Side-chain preferences of a minibinder against a CheY-like receiver domain

The binder covered a surface made of a helix rich in alanine, an exposed stretch of strand and loop, and a second helix bearing aromatic and polar side chains. This surface belonged to an alphaproteobacterial CheY chemotaxis protein or CheY-like receiver domain.

Target sequence: MTDLPLRNRTILVVEDEYMLAEELCTNLAEAGASIVGPAATVAAGLALLHAAAHLDGAVLDVSLRGEPVFDLADALVLRHVPFVFATGYDVAAIPERFQSARHFQKPVPIAKIVATLRNR

Starting minibinder, 65 residues: TPEKRNYLFYRDGDEAQIIVAPKKIIEALKKSEYWPLFTDPVEVRATFEEAKAQFEKFKAWLAAQ

Here is the predicted structure of the unmutated complex.
Amino acid sequence: MTDLPLRNRTILVVEDEYMLAEELCTNLAEAGASIVGPAATVAAGLALLHAAAHLDGAVLDVSLRGEPVFDLADALVLRHVPFVFATGYDVAAIPERFQSARHFQKPVPIAKIVATLRNR
Amino acid sequence: TPEKRNYLFYRDGDEAQIIVAPKKIIEALKKSEYWPLFTDPVEVRATFEEAKAQFEKFKAWLAAQ
Repeated sequence: MTDLPLRNRTILVVEDEYMLAEELCTNLAEAGASIVGPAATVAAGLALLHAAAHLDGAVLDVSLRGEPVFDLADALVLRHVPFVFATGYDVAAIPERFQSARHFQKPVPIAKIVATLRNR
Repeated sequence: TPEKRNYLFYRDGDEAQIIVAPKKIIEALKKSEYWPLFTDPVEVRATFEEAKAQFEKFKAWLAAQ
């Protein structure tokens, strides 16, 4: 049993509202995670994904000031990195290829993100 | 004591942007093909409150260019 559920885990966070992202990053770090991000754009998120030798998970805001995050989600799928969507939109805004992915309306429940990103 | 983290400020078009990452990831980013995306980069190691203040200064500097 670990003392911190995300100990030794590296988590990418993609969110364009830095103040909101800082709260999320702080809560994930308190759960033991090493944080990469927040990245405010898909391009920056992709750059961080490629710069990180290893990622254990990601939290993706569905819309980054009108740019869709789904190209980044596709890249995460190819690297077998589990992720969740954080959304202020309904499920219909998420493409069908990601409809089985976990998604949470903001404000994001930190305990559920931790449960989803912790592997058994 | 508030935790210090590694910040990278940069220009994205007309906007100031910010990334936080462990130092080794920022160093890997500098060696990557993506580095040209990070225009006018400024690296800062600071607490959240210090970085917020320094980022406001970076935004003001950017607006004056």

The binder's second strand lay along the target, with a backbone hydrogen bond from its Val20 to target Gly37. Each mutant was made from, and compared with, the best design so far, called the baseline. All structures and effects on binding were computed, not measured.

1. Y34F+F38M was predicted to be deleterious. In a binder loop, Tyr34 had rested on target Ala47 and His50 and hydrogen-bonded to the histidine, while Phe38 covered target Ala44 and Ala47. The mutant could not be placed reliably. Losing either the hydroxyl or the flat ring over the alanines may have been responsible.

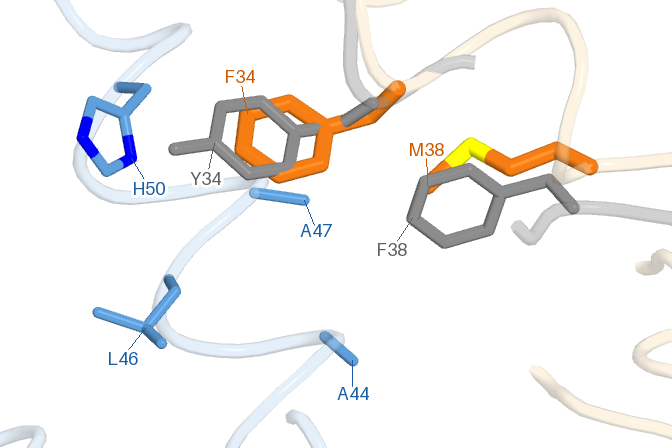
Y34F+F38M beside target Ala44, Ala47 and His50, with old side chains gray, new ones orange and target residues blue. Throughout, dashed lines are the polar contacts of just the one model drawn; a bond that most other predictions lack is treated as absent in the text.

2. With P22Y+L29I, the modelled interaction got much weaker and the binding position became uncertain. The binder's loop residue Pro22 had grazed target Ser34, Ile35 and Val36, and Leu29 in its first helix had met target Ala47 and Ala51. Tyrosine may have loosened the loop, or isoleucine's branching near the backbone may have spoiled the helix's fit.

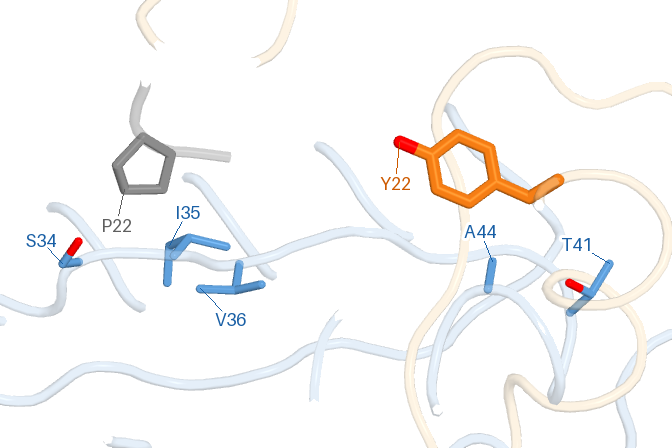
P22Y laid onto the earlier pose, near target Ser34, Ile35 and Val36.

3. L29W alone was expected to reduce affinity greatly. No dependable complex emerged, but the indole was probably too bulky for the space leucine had filled against target Ala47 and Ala51.

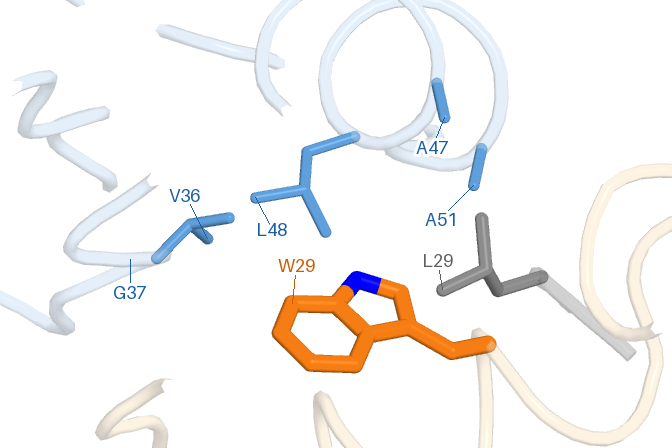
L29W with target Ala47, Leu48 and Ala51.

4. L29G was predicted to be strongly deleterious, again without a clear pose. Glycine offered no side chain to target Ala47 and Ala51, and it tends to destabilize helices. Together with the tryptophan result, this suggested a need for a medium-sized hydrophobic residue.

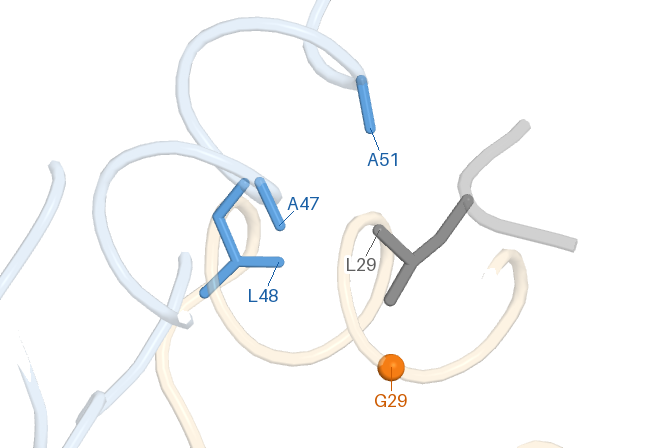
L29G laid onto the earlier pose, facing target Ala47, Leu48 and Ala51.

5. I18A+I19Y made the modelled interaction far weaker. On the binder's second strand, Ile18 had contacted target Tyr18, and Ile19 target Leu48. Alanine may have left a gap, or tyrosine may have crowded the interface; the mutant's placement was too uncertain to tell.

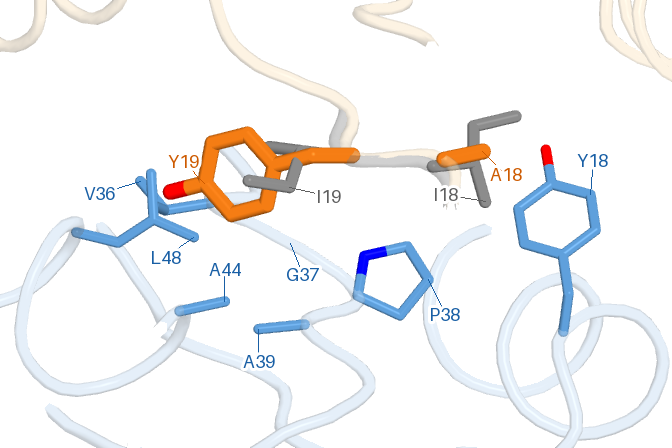
I18A+I19Y laid onto the earlier pose, with target Tyr18, Gly37 and Leu48.

6. R5K+F38S was expected to reduce affinity. Arg5, on the binder's first strand, had formed a salt bridge with target Glu22. Lysine kept the charge, whereas serine removed the ring covering target Ala44 and Ala47. That loss was a plausible cause, but the substitutions were not separated and no reliable pose resulted.

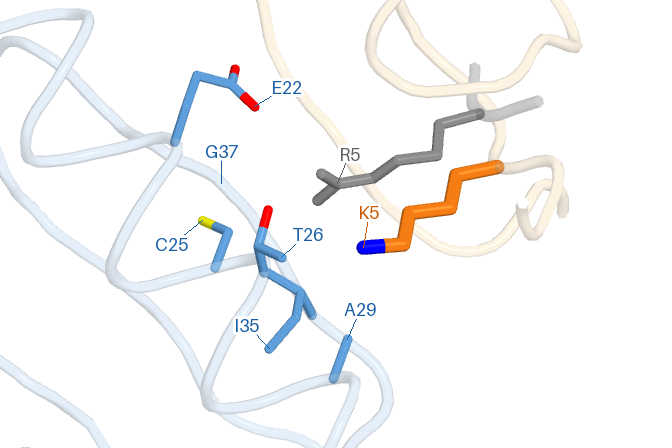
R5K near target Glu22 and Thr26.

7. For E15D+F48Y, a large drop in affinity was predicted, with no settled binding geometry. Glu15 on the binder's second strand had paired with target Arg65, and Phe48 in its second helix had lain against target Tyr18, Met19 and Glu22. Aspartate may have been too short for the salt bridge, or the added hydroxyl hard to accommodate.

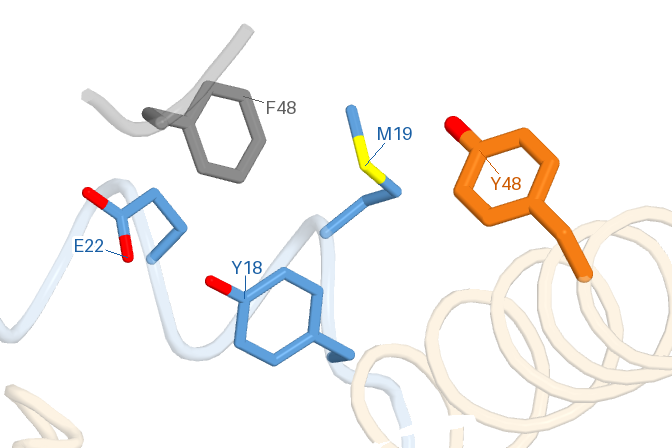
F48Y laid onto the earlier pose, beside target Tyr18, Met19 and Glu22.

8. Y34L+L37W weakened the modelled interaction sharply and left the pose in doubt. Leucine could not replace the hydrogen bond from binder Tyr34 to target His50, and tryptophan may have been too large where the binder's loop residue Leu37 had met target Ala43.

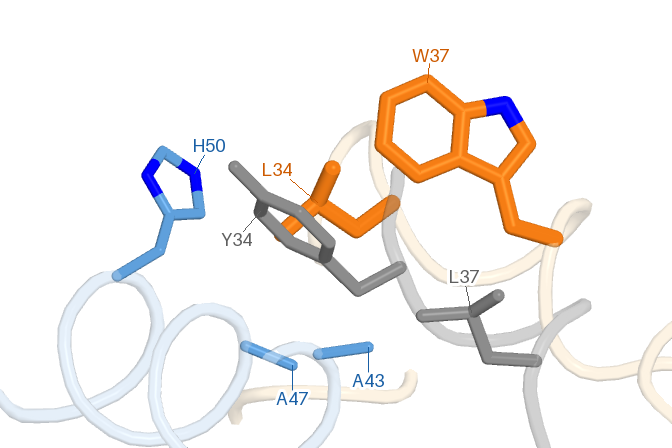
Y34L+L37W with target Ala43, Ala47 and His50.

9. T1S+I18M was predicted to be beneficial and became the baseline. Binder position 1 made no lasting target contact before or after. Ile18 had leaned on target Tyr18, whereas Met18 only brushed target Pro38, and binder Ile25 exchanged target Val36 for Ala51. These contacts did not readily explain the gain.

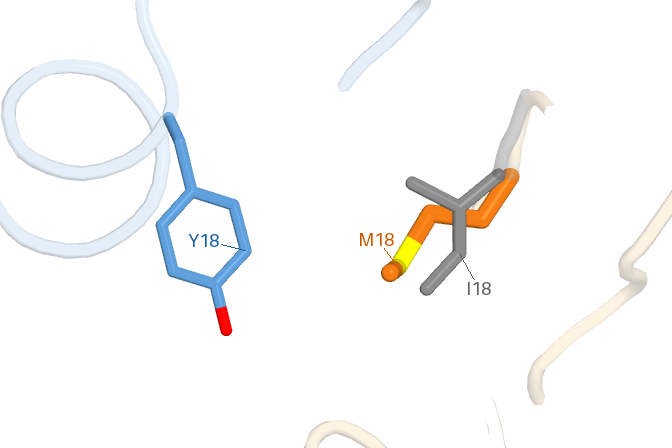
I18M beside target Tyr18.

10. R5L+P22Q was expected to reduce affinity severely, and no convincing complex formed. In this baseline, binder Arg5 had no stable target partner and Pro22 only skimmed target Ile35 and Val36, so lost contacts explained little. Proline's rigidity may have helped to shape the loop.

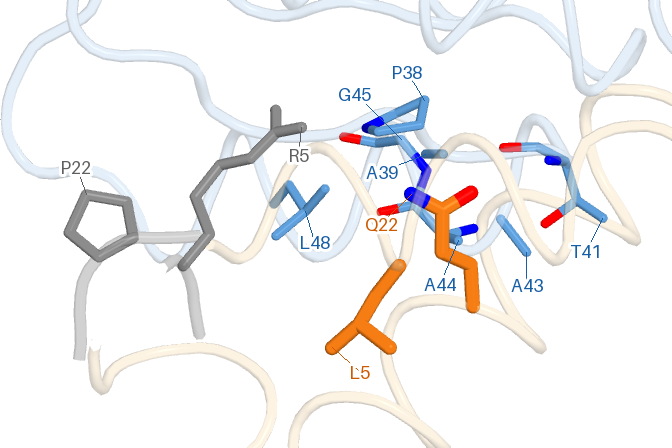
R5L+P22Q laid onto the earlier pose, with target Pro38, Ala44 and Leu48.

11. The modelled interaction got much weaker with A28Q+L29F. In the binder's first helix, Ala28 had sat against target Ala51, and Leu29 against Ala47 and Ala51. Both substitutions added bulk and may have pushed the helices apart, although no trustworthy pose was available to show it.

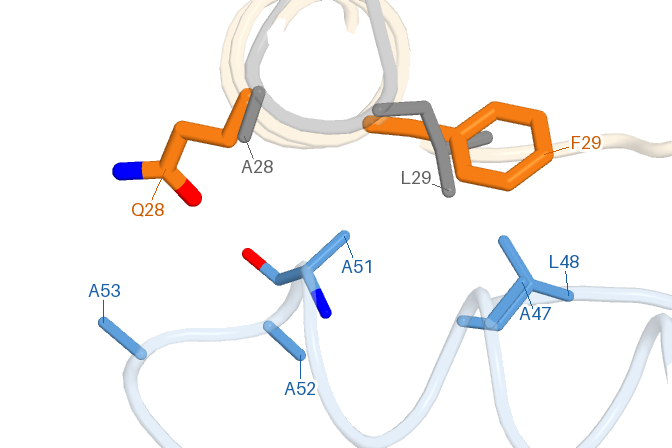
A28Q+L29F facing target Ala47, Ala51 and Ala52.

12. M18W was expected to enhance affinity greatly and was carried forward. Where methionine had only brushed target Pro38, Trp18 packed against target Tyr18 and made a backbone hydrogen bond to it. Further hydrogen bonds joined binder Arg5 to target Thr26, binder Gln17 to target Tyr18, and the backbones of binder Val20 and target Pro38. The broad indole probably seated the strand more firmly.

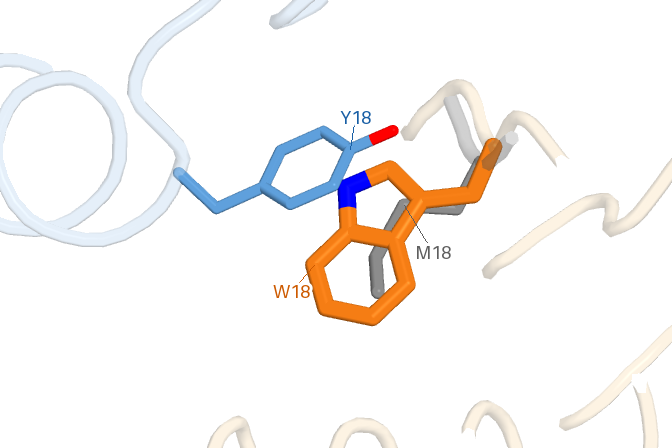
M18W beside target Tyr18.

13. R5I+F48K strengthened the modelled interaction, giving a new baseline with a shifted pose. Binder Arg5 had formed a salt bridge with target Glu22 and a hydrogen bond with Thr26. Ile5 made no steady contact, but Lys48 took over both interactions, in place of Phe48's packing against target Tyr18, Met19 and Glu22. Binder Lys52 also paired with Glu22. On the binder's strand, Trp18 gained contact with target Pro38 and Ile19 traded target Ala39 for Gly37, while Gln17 and Val20 lost their recently added hydrogen bonds. The second helix seemed a better place for positive charge, though neither substitution was tested alone.

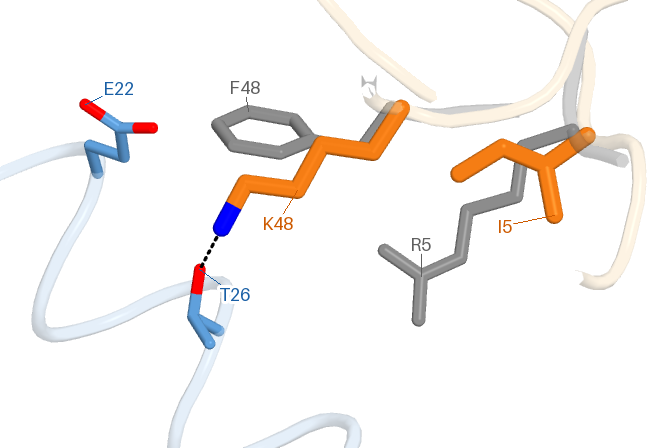
R5I+F48K near target Glu22 and Thr26, with the old binder laid onto the new pose.

14. A21V+K48I was predicted to be highly deleterious. On the binder's second strand, Ala21 had lightly touched target Ile35 and Val36; Val21 grazed Ile35 and Leu48, and binder Pro22 settled against Val36. Ile48 had no consistent target contact, so losing lysine's bonds to target Glu22 and Thr26 was the likelier cause.

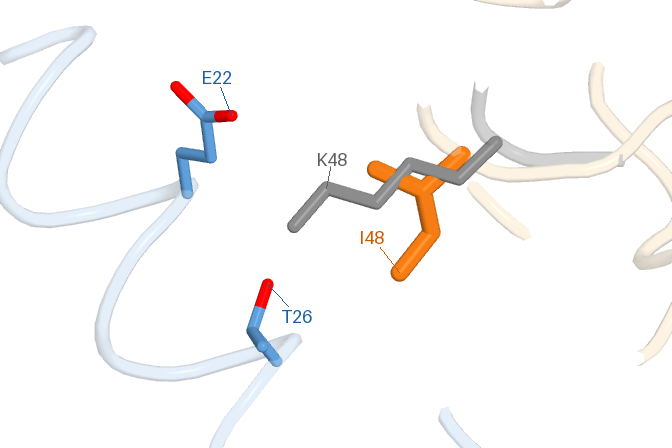
K48I near target Glu22 and Thr26.

15. I19P brought a large predicted loss of affinity and no well-defined pose. Binder Ile19 had packed against target Gly37 and Leu48. Proline lacks an amide hydrogen and restricts the backbone, so it probably distorted the strand as well as removing that packing.

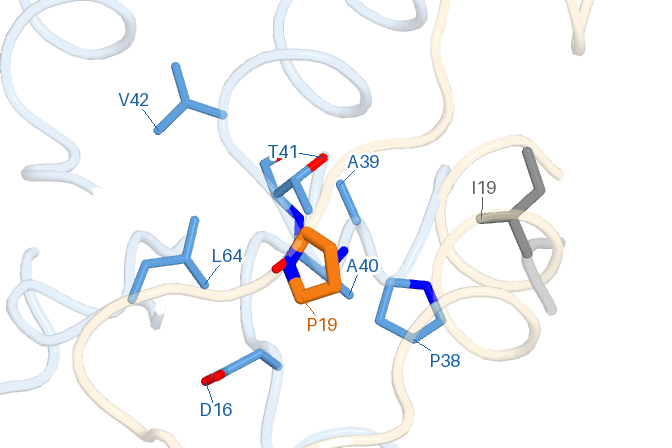
I19P laid onto the earlier pose, with target Pro38, Ala39 and Ala40.

16. T39K was predicted to be neutral, and the baseline was kept. Neither side chain at this binder loop position engaged the target steadily. A salt bridge appeared between binder Asp12 and target Arg65, without evident benefit.

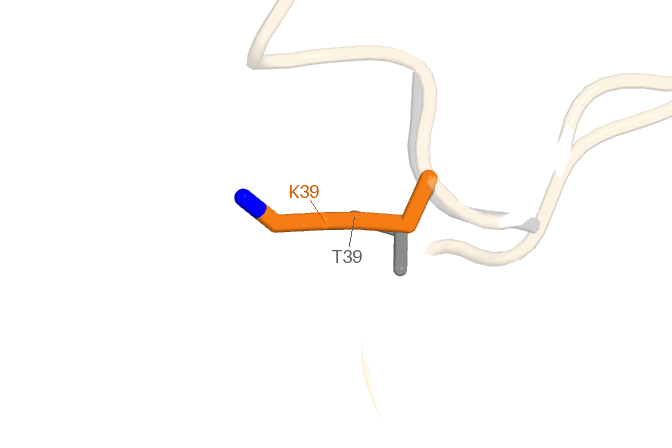
T39K, with no target residue close enough to be drawn.

The best design was mutant 13, which carried T1S+R5I+I18W+F48K relative to the start. Its interface was modelled with confidence, and its predicted interaction was far stronger than that of the starting design.

Final sequence: SPEKINYLFYRDGDEAQWIVAPKKIIEALKKSEYWPLFTDPVEVRATKEEAKAQFEKFKAWLAAQ

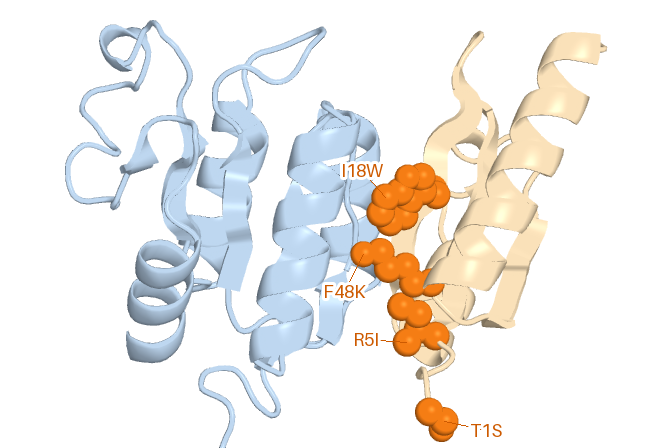
The final complex, with the target pale blue, the binder pale orange and side chains that differ from the start as orange spheres.

The predictions favored a binder strand with tryptophan at 18 against target Tyr18 and Pro38, isoleucine at 19 against target Gly37 and Leu48, and the Val20 backbone bonded to Gly37. Over the target's alanine-rich helix, they favored closely fitted hydrophobic residues: binder Ile25, a small Ala28, Leu29 and Leu37, and the rings of Tyr34 and Phe38. The preferred polar contacts came from binder Lys48 and Lys52 at target Glu22, with Lys48 also reaching Thr26, and from binder Glu15 at target Arg65.

Single substitutions argued against glycine or tryptophan at binder position 29 and proline at 19. Paired substitutions suggested, less certainly, that a design should avoid replacing Pro22, removing the rings at 34 and 38, shortening Glu15, or giving up the charge of Lys48.